The patch this nanobody covers on the Lachnospira [ribosomal protein bS18]-alanine N-acetyltransferase runs from a short helix and its neighbouring loops across several beta strands. It mixes aromatic side chains with acidic ones.

Target sequence: MNNIDIDILKEEDLDEVSRIEEETFSTPWSRDSFKDTIDNDNTLYLVAYKDGEVAGYAGLWQSLDEGEITNVAIDSRFRRLGIAYKLMNILEEKGHERGINAFFLEVRESNDKAIKLYEKLGFKHLGKRKNFYEKPREDALIMSKIINNDNN

Starting nanobody: QVQLQESGGGLVMTGGSLRLSCAVSGRTLSNGIMAWFRQAPGKEREFVSGMNLPNGATYSADSVKDRFTISRDKTKNTVYLQMNSLKPEDTAVYYCAARKGPLMFRIPLEESYNYWGQGTQVTVSS

The two are predicted to dock like this:
């Protein structure tokens, strides 16, 4: 089974998603915060499975026609397999189907690999926020992707 | 519904400290943002400090970054603003605000907040 399966975050995924979150981020989301995304009409959280194991996740919160991408993480065992790219494409596709026309995210300014991934996905630099992150303290790059055509 | 009630305001001398509290009732926010704003007489309301509730990450305006600290007590469903080294220009009505959904880049943006307290007066005298 060399395929990546992607599905909606379920309660049975919470332990593994929380473990990956804690290993990936200096200020991780709580398990309860992930649980609160389940069956929530304002959210879209996806889990990627490799050979039946949780390999990564990505999710957004929707407000009207905008989506804030809050978490993108890949388990260290499954990196460099194109999983993040596939997750993000499906997240954007499903988000657009729900009426999202603009996607937003924040990323550490030093995270060159994530920034290049987001640029490849069509995200553009929107702005910068000084000292947004802690542990270590660092600026955030704010990026956005606008889906609508500019038909006048 | 979410309801917010500020307390802890008052009169304090320059260089003093105050701690503001924002009690959250109605519903516990686990996936949202909370922030403090302030409005001095004759001025527009401005961002002070905010928190992304799912992970506890904080962000503060440059003018208060080294003097004010936002924190949370999950067990009391309360957010605090610890204000140290107070200056006369910190005199304002301080407002607690909240929004459902973890929109971190929107923490300093007033229009992003759906729930507001009534405000508490802080007066810093010389």
């Amino acid at each position: 089974m060399n395929n990546i399966d992607i599905d909606i975050l379920k309660e049975e995924d919470l332990d593994e998603v929380s473990r990956i979150e804690e290993e990936t981020f200096s200020t991780p989301w709580s398990r309860d915060s992930f649980k609160d995304t389940i069956d929530n009409d304002n959210t879209l959280y996806l889990v990627a499975y490799k050979d039946g194991e949780v390999a990564g996740y990505a999710g957004l919160w929707q407000s009207l026609d905008e989506g804030e991408i809050t978490n993108v993480a890949i388990d260290s065992r499954f990196r460099r397999l194109g999983i993040a790219y596939k997750l993000m494409n499906i997240l954007e596709e499903k988000g657009h189907e729900r009426g999202i026309n603009a996607f937003f995210l924040e990323v550490r300014e030093s995270n060159d690999k994530a920034i290049k991934l987001y640029e490849k996905l069509g995200f553009k630099h929107l702005g910068k926020r000084k000292n947004f992150y802690e542990k270590p303290r660092e600026d955030a790059l704010i990026m956005s992707k606008i889906i609508n055509n500019d038909n006048n | 519904q979410v309801q917010l009630q500020e307390s802890g305001g008052g009169l304090v001398m320059t260089g003093g400290s105050l701690r503001l509290s924002c009690a959250v009732s109605g519903r516990t926010l686990s996936n949202g943002i909370m922030a403090w704003f302030r409005q001095a007489p004759g001025k527009e309301r401005e961002f002070v400090s905010g928190m992304n509730l799912p992970n506890g990450a904080t962000y503060s305006a440059d003018s208060v970054k080294d003097r004010f600290t936002i924190s949370r007590d999950k067990t009391k469903n309360t957010v605090y603003l610890q204000m140290n080294s107070l200056k006369p220009e910190d005199t304002a009505v301080y407002y607690c605000a909240a929004r459902k959904g973890p929109l971190m880049f929107r923490i300093p943006l007033e229009e992003s907040y759906n729930y507001w307290g009534q405000g508490t007066q802080v007066t810093v005298s010389s």

Numbering is sequential along each chain, with no antibody scheme applied. Every structure and binding outcome here came from computation, and none was measured. Each mutant was built on the running best, initially the starting nanobody, and compared with it.

Valine in place of the binder's Lys100, in CDR3, was predicted to make the nanobody less potent at binding. The lysine had only grazed the target's Trp61, and the mutant had no reliable pose, so the contacts left the loss unexplained.

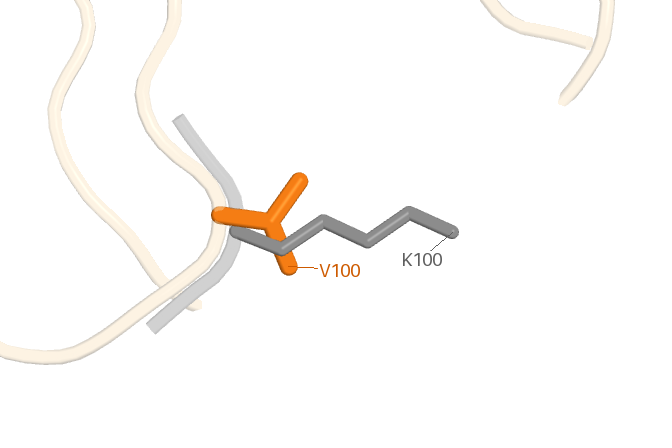
Valine in place of Lys100, overlaid on the earlier pose, with the old side chain gray, the new one orange and no target residue (otherwise blue) near enough to draw. Dashes in these pictures mark polar contacts in a single prediction; only those that persist from model to model count as bonds in the text.

Proline in place of the binder's Leu103 was computed to be detrimental. Leucine had rested against the target's Glu68, while the mutant could not be placed with confidence. Proline restricts the backbone and lacks an amide hydrogen, either of which might have disturbed CDR3.

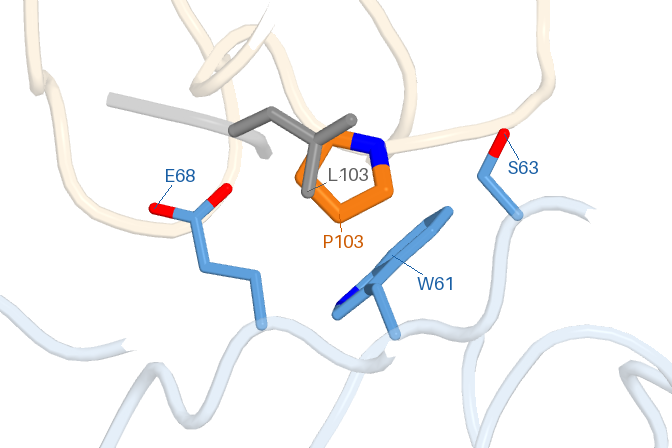
Proline in place of Leu103, with the target's Trp61, Ser63 and Glu68.

Tyrosine in place of Asn55, valine in place of Tyr59 and isoleucine in place of Phe105 were together expected to weaken the complex. In CDR2, Asn55 had hydrogen bonded to the target's Thr27 backbone, and Tyr59 had leaned on its Arg129 and Phe132. In CDR3, Phe105 had lain against the target's Glu68, Phe104 and Ile142. No dependable pose emerged, and no single replacement could be blamed.

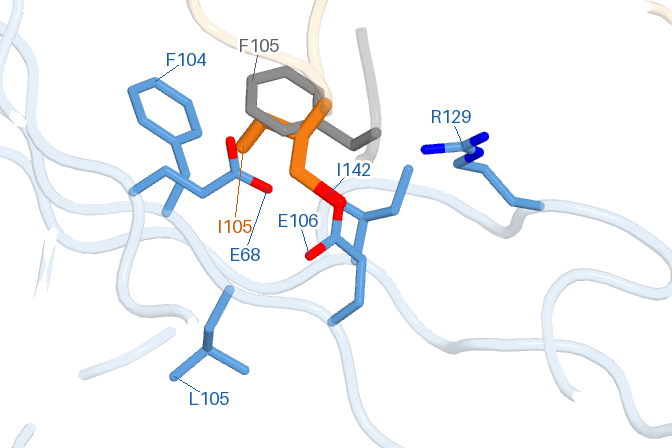
Isoleucine in place of Phe105, with target residues including Glu68, Phe104 and Ile142.

Leucine in place of the binder's Pro54 was modelled as unfavorable. This CDR2 proline had sat against the target's Trp29 and made a backbone hydrogen bond with the target's Ser30. The mutant's pose was uncertain, but the compact ring may have held the loop in a shape that suited both contacts.

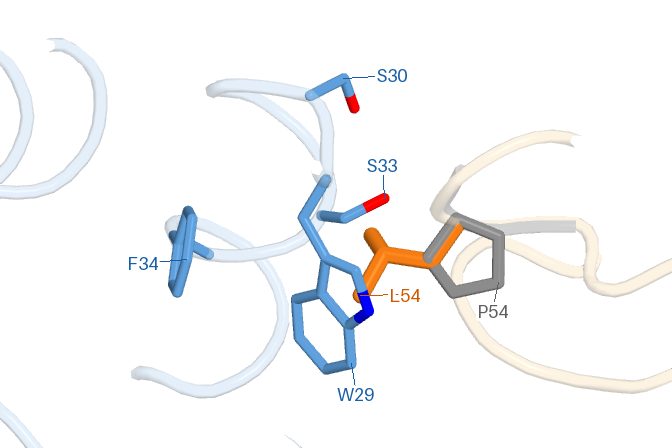
Leucine in place of Pro54, overlaid on the earlier pose, with the target's Trp29, Ser30, Ser33 and Phe34.

A mutant with serine in place of Leu29, isoleucine in place of Asn31 and serine in place of Met104 ranked below the running best for predicted binding. In CDR1, Leu29 had no steady contact, while Asn31 had touched the target's Ser33 and Trp61. Met104, in CDR3, had covered the target's Glu106 and Phe132. Serine might have been too short to do the same, but there was no trustworthy pose and the replacements were not separated.

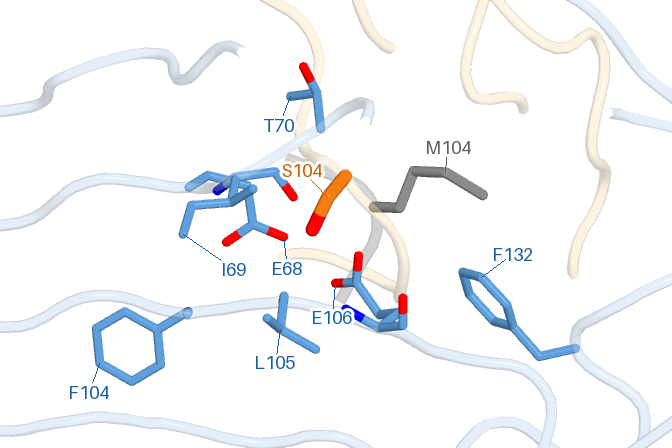
Serine in place of Met104, overlaid on the earlier pose, with target residues including Glu106 and Phe132.

Serine in place of the binder's Phe105 was predicted to lower binding potency. No convincing pose was found. A small polar side chain probably could not stand in for the ring that had met the target's Phe104 and Ile142.

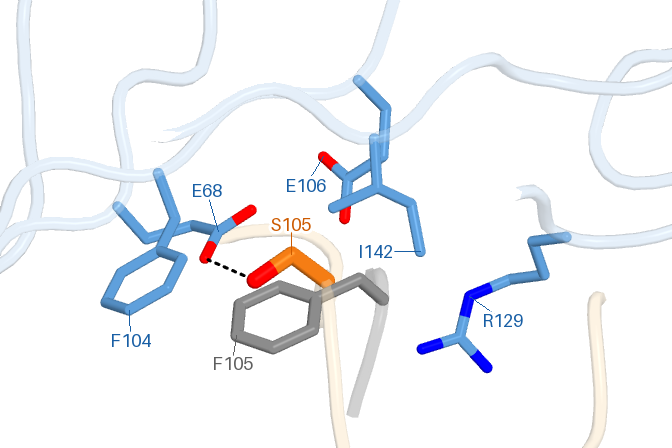
Serine in place of Phe105, with the target's Glu68, Phe104, Glu106, Arg129 and Ile142.

Threonine in place of the binder's Asn31 was computed to be highly beneficial, and this mutant became the running best. Threonine gave up asparagine's hydrogen bond to the target's Ser33 backbone but stayed against its Trp61. Elsewhere, the binder's Thr28 gained a hydrogen bond to the target's Asp36, and Lys100 a backbone bond to Trp61. The binder's Arg99 traded a hydrogen bond with Ser63 for a salt bridge with Glu68, while its Tyr59 left Arg129. The gain may have come from the loops settling differently around the compact threonine.

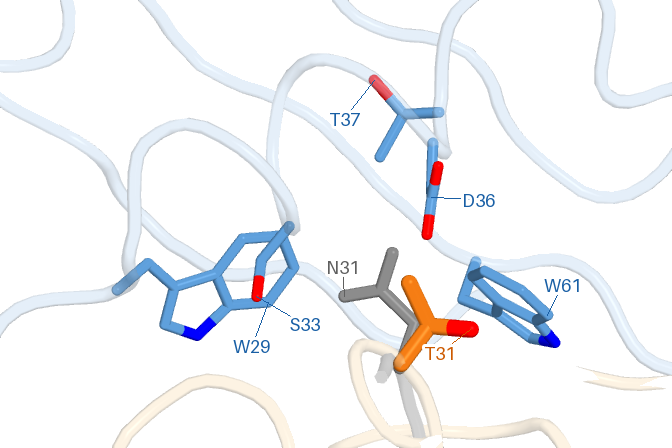
Threonine in place of Asn31, with target residues including Ser33, Asp36 and Trp61.

Methionine in place of the binder's Ser30, with lysine in place of its Met104, was expected to weaken the complex greatly. Serine had hydrogen bonded to Ser33 and Asp36 on the target's helix, and Met104 had lain on the target's Phe132. Losing the serine hydroxyl might have mattered in this setting, but without a credible pose the cause stayed open.

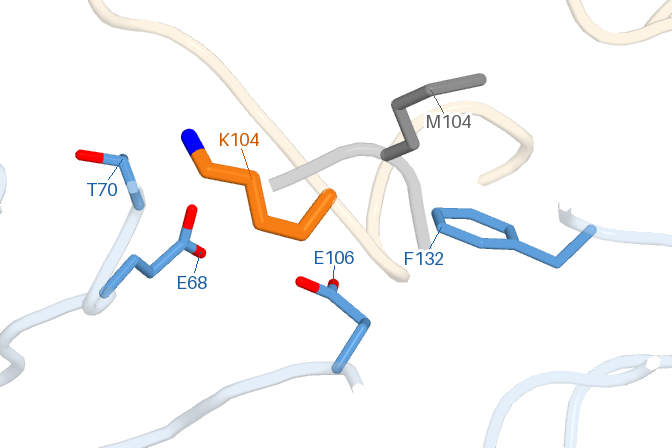
Lysine in place of Met104, with the target's Glu68, Thr70, Glu106 and Phe132.

Serine in place of Leu29, methionine in place of Ser30 and valine in place of Pro102 were jointly modelled as favorable, and all three were carried forward. Ser29 just brushed the target's Asp36, and Met30 made no lasting contact. In CDR3, Val102 lost proline's contact with the target's Trp29, kept those with Trp61 and Thr70, and added a backbone hydrogen bond to Glu68. Valine has the amide hydrogen that proline lacks, a plausible advantage, though no mutant isolated it. The binder's Lys74 also paired with the target's Asp36, while its Thr28, Pro54 and Asn55 lost hydrogen bonds.

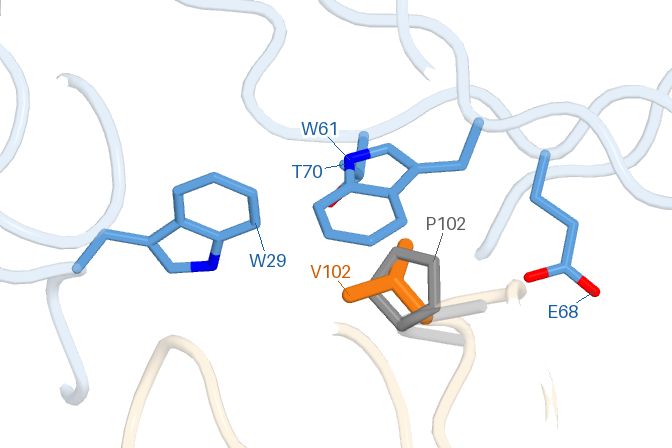
Valine in place of Pro102, with the target's Trp29, Trp61, Glu68 and Thr70.

Valine in place of Lys100, tried on this new background, ranked above the running best for predicted binding and was kept. Lysine had by then been lying against the target's Asn42, and valine touched both Asn42 and Ser63. The binder's Ser29 gained a backbone hydrogen bond to the target's Asn40, although the Lys74 salt bridge disappeared. Since this replacement had hurt the starting design, its value apparently depended on how the surrounding loops sat.

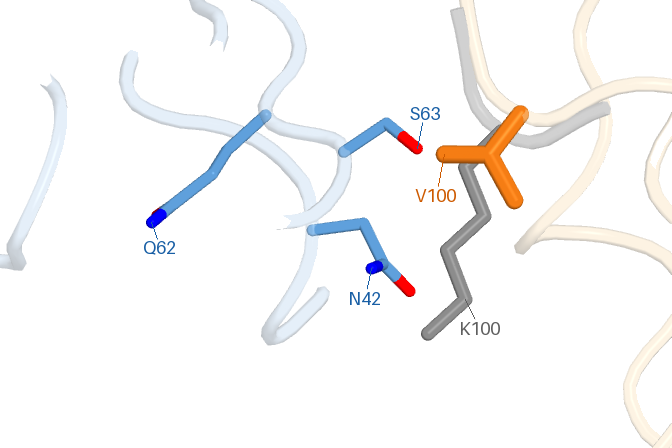
Valine in place of Lys100, with the target's Asn42, Gln62 and Ser63.

Lysine in place of Arg99, together with lysine in place of Met104, was predicted to make the binder more potent, and both were retained. Lys99 preserved the salt bridge with the target's Glu68. Lys104 kept methionine's backbone bond to the target's Glu106 and its packing on Phe132, adding a hydrogen bond to the Phe132 backbone. The binder's Met30 also gained a backbone bond to the target's Asn42. A long chain with an amine tip could suit this aromatic, acidic area, but Lys104 had also appeared in a losing pair and could not take sole credit.

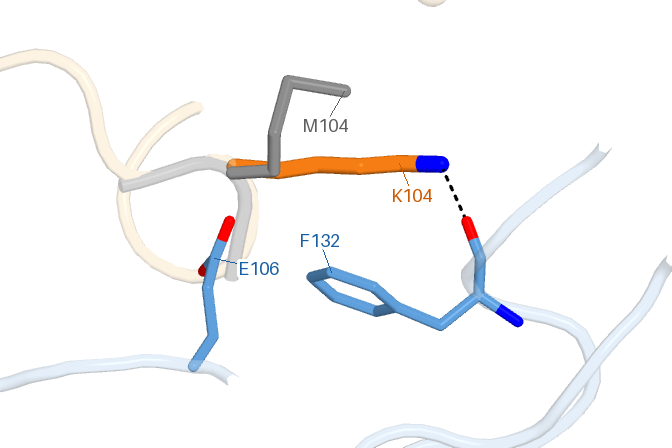
Lysine in place of Met104, with the target's Glu106 and Phe132.

Tryptophan in place of the binder's Gly32 was computed to be strongly detrimental. This CDR1 glycine had only skimmed the target's Trp61, and the mutant had no reliable pose. There was probably no room for a large ring.

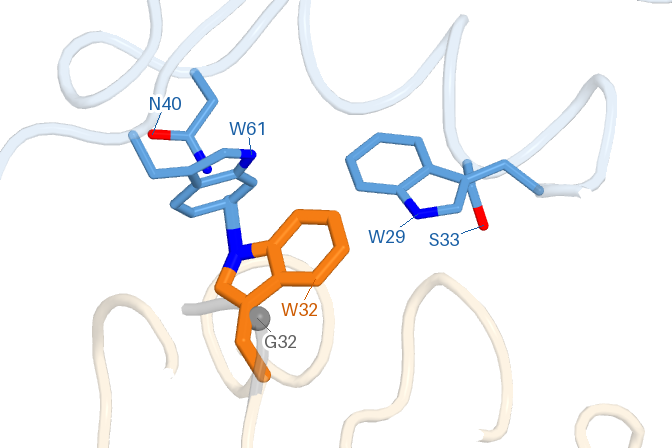
Tryptophan in place of Gly32, with the target's Trp29, Ser33, Asn40 and Trp61.

Valine in place of the binder's Leu103 was expected to weaken the complex sharply. Leucine now reached the target's Glu68, Phe104, Leu105 and Glu106, with a backbone hydrogen bond to Glu68. The mutant could not be confidently placed, perhaps because valine was too short or branched too near the backbone.

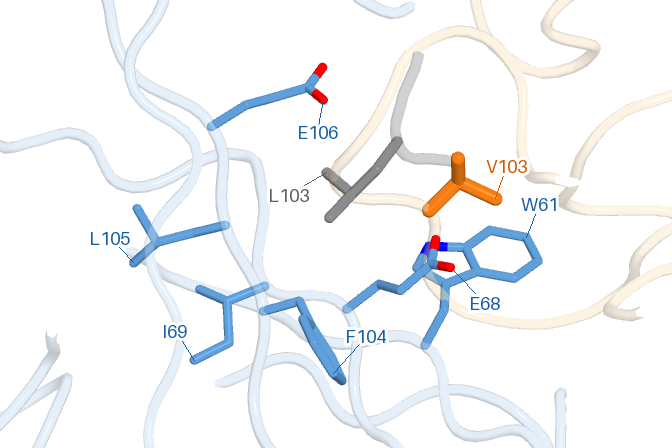
Valine in place of Leu103, overlaid on the earlier pose, with target residues including Glu68, Phe104, Leu105 and Glu106.

Histidine in place of the binder's Gly101 was modelled as very unfavorable. Glycine had made only light contact with the target's Trp61 and Glu68. The mutant's pose was unresolved, but CDR3 may have needed glycine's small size or flexibility there.

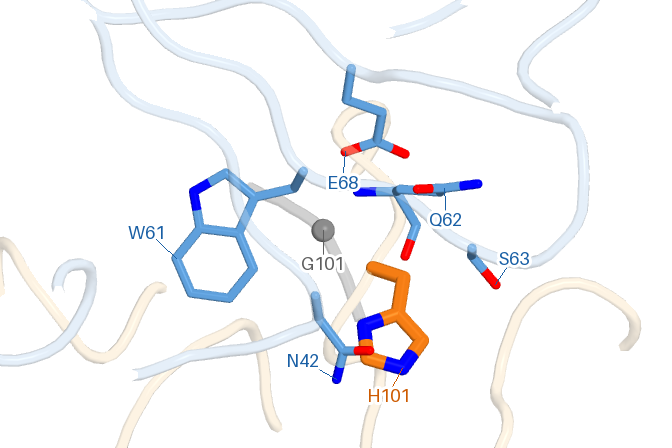
Histidine in place of Gly101, overlaid on the earlier pose, with target residues including Trp61, Ser63 and Glu68.

The mutant with leucine in place of the binder's Phe105 ranked far below the running best for predicted binding. The ring had nestled among the target's Phe104, Phe132 and Ile142, and leucine yielded no dependable pose. Taken with the serine result, this suggested that the site needed a broad aromatic face as well as hydrophobicity.

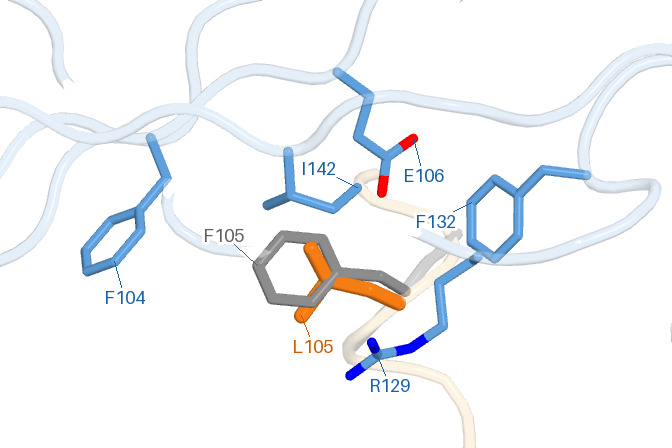
Leucine in place of Phe105, with target residues including Phe104, Phe132 and Ile142.

Isoleucine in place of the binder's Leu103 was predicted to make it much less potent, with no convincing pose. Isoleucine matches leucine in size, so shape was the likelier problem along the target's strands. Like valine and proline, it crowds the backbone, whereas leucine branches farther out.

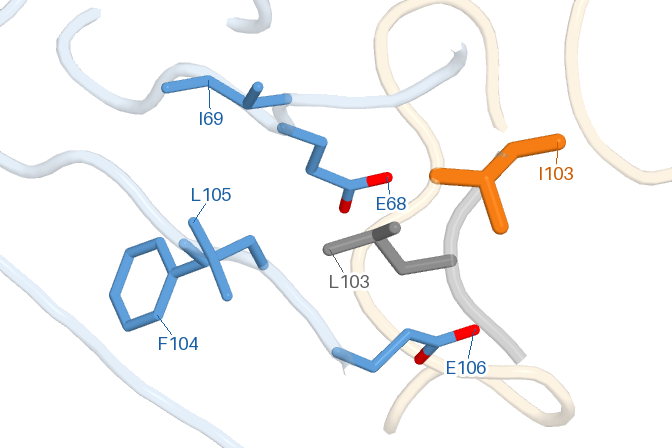
Isoleucine in place of Leu103, overlaid on the earlier pose, with the target's Glu68, Ile69, Phe104, Leu105 and Glu106.

The best design overall carried Ser29, Met30, Thr31, Lys99, Val100, Val102 and Lys104. It ranked far above the start for predicted binding, with a confidently modelled interface.

Final nanobody: QVQLQESGGGLVMTGGSLRLSCAVSGRTSMTGIMAWFRQAPGKEREFVSGMNLPNGATYSADSVKDRFTISRDKTKNTVYLQMNSLKPEDTAVYYCAAKVGVLKFRIPLEESYNYWGQGTQVTVSS

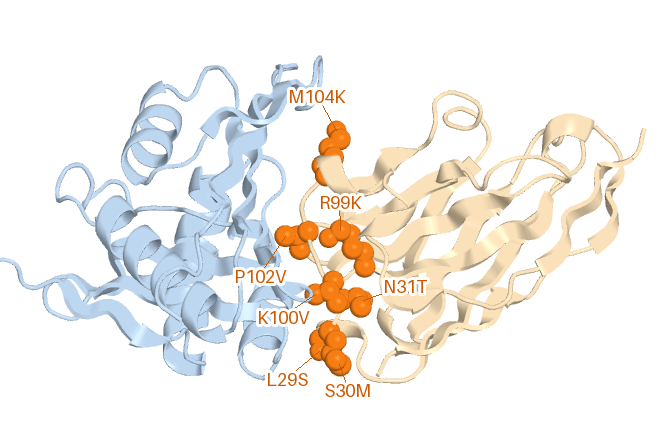
The final complex, with the target pale blue, the binder pale orange and side chains that differ from the start as orange spheres.

Against this target, the predictions favor a CDR3 whose residues 102 to 105 hydrogen bond through their backbone to the target's Glu68 and Glu106. They favor leucine at binder position 103 and phenylalanine at 105, with positive side chains at 99 and 106 facing the target's Glu68 and Glu66. Threonine at binder position 31 gave a large gain by itself, and proline at 54 suited the target's Trp29. Valine at 100 helped only after other changes, while valine at 102 and lysine at 104 were supported only in combinations. The predictions argue against bulky rings at the binder's Gly32 and Gly101, proline or beta-branched residues at 103, and smaller, nonaromatic side chains at 105.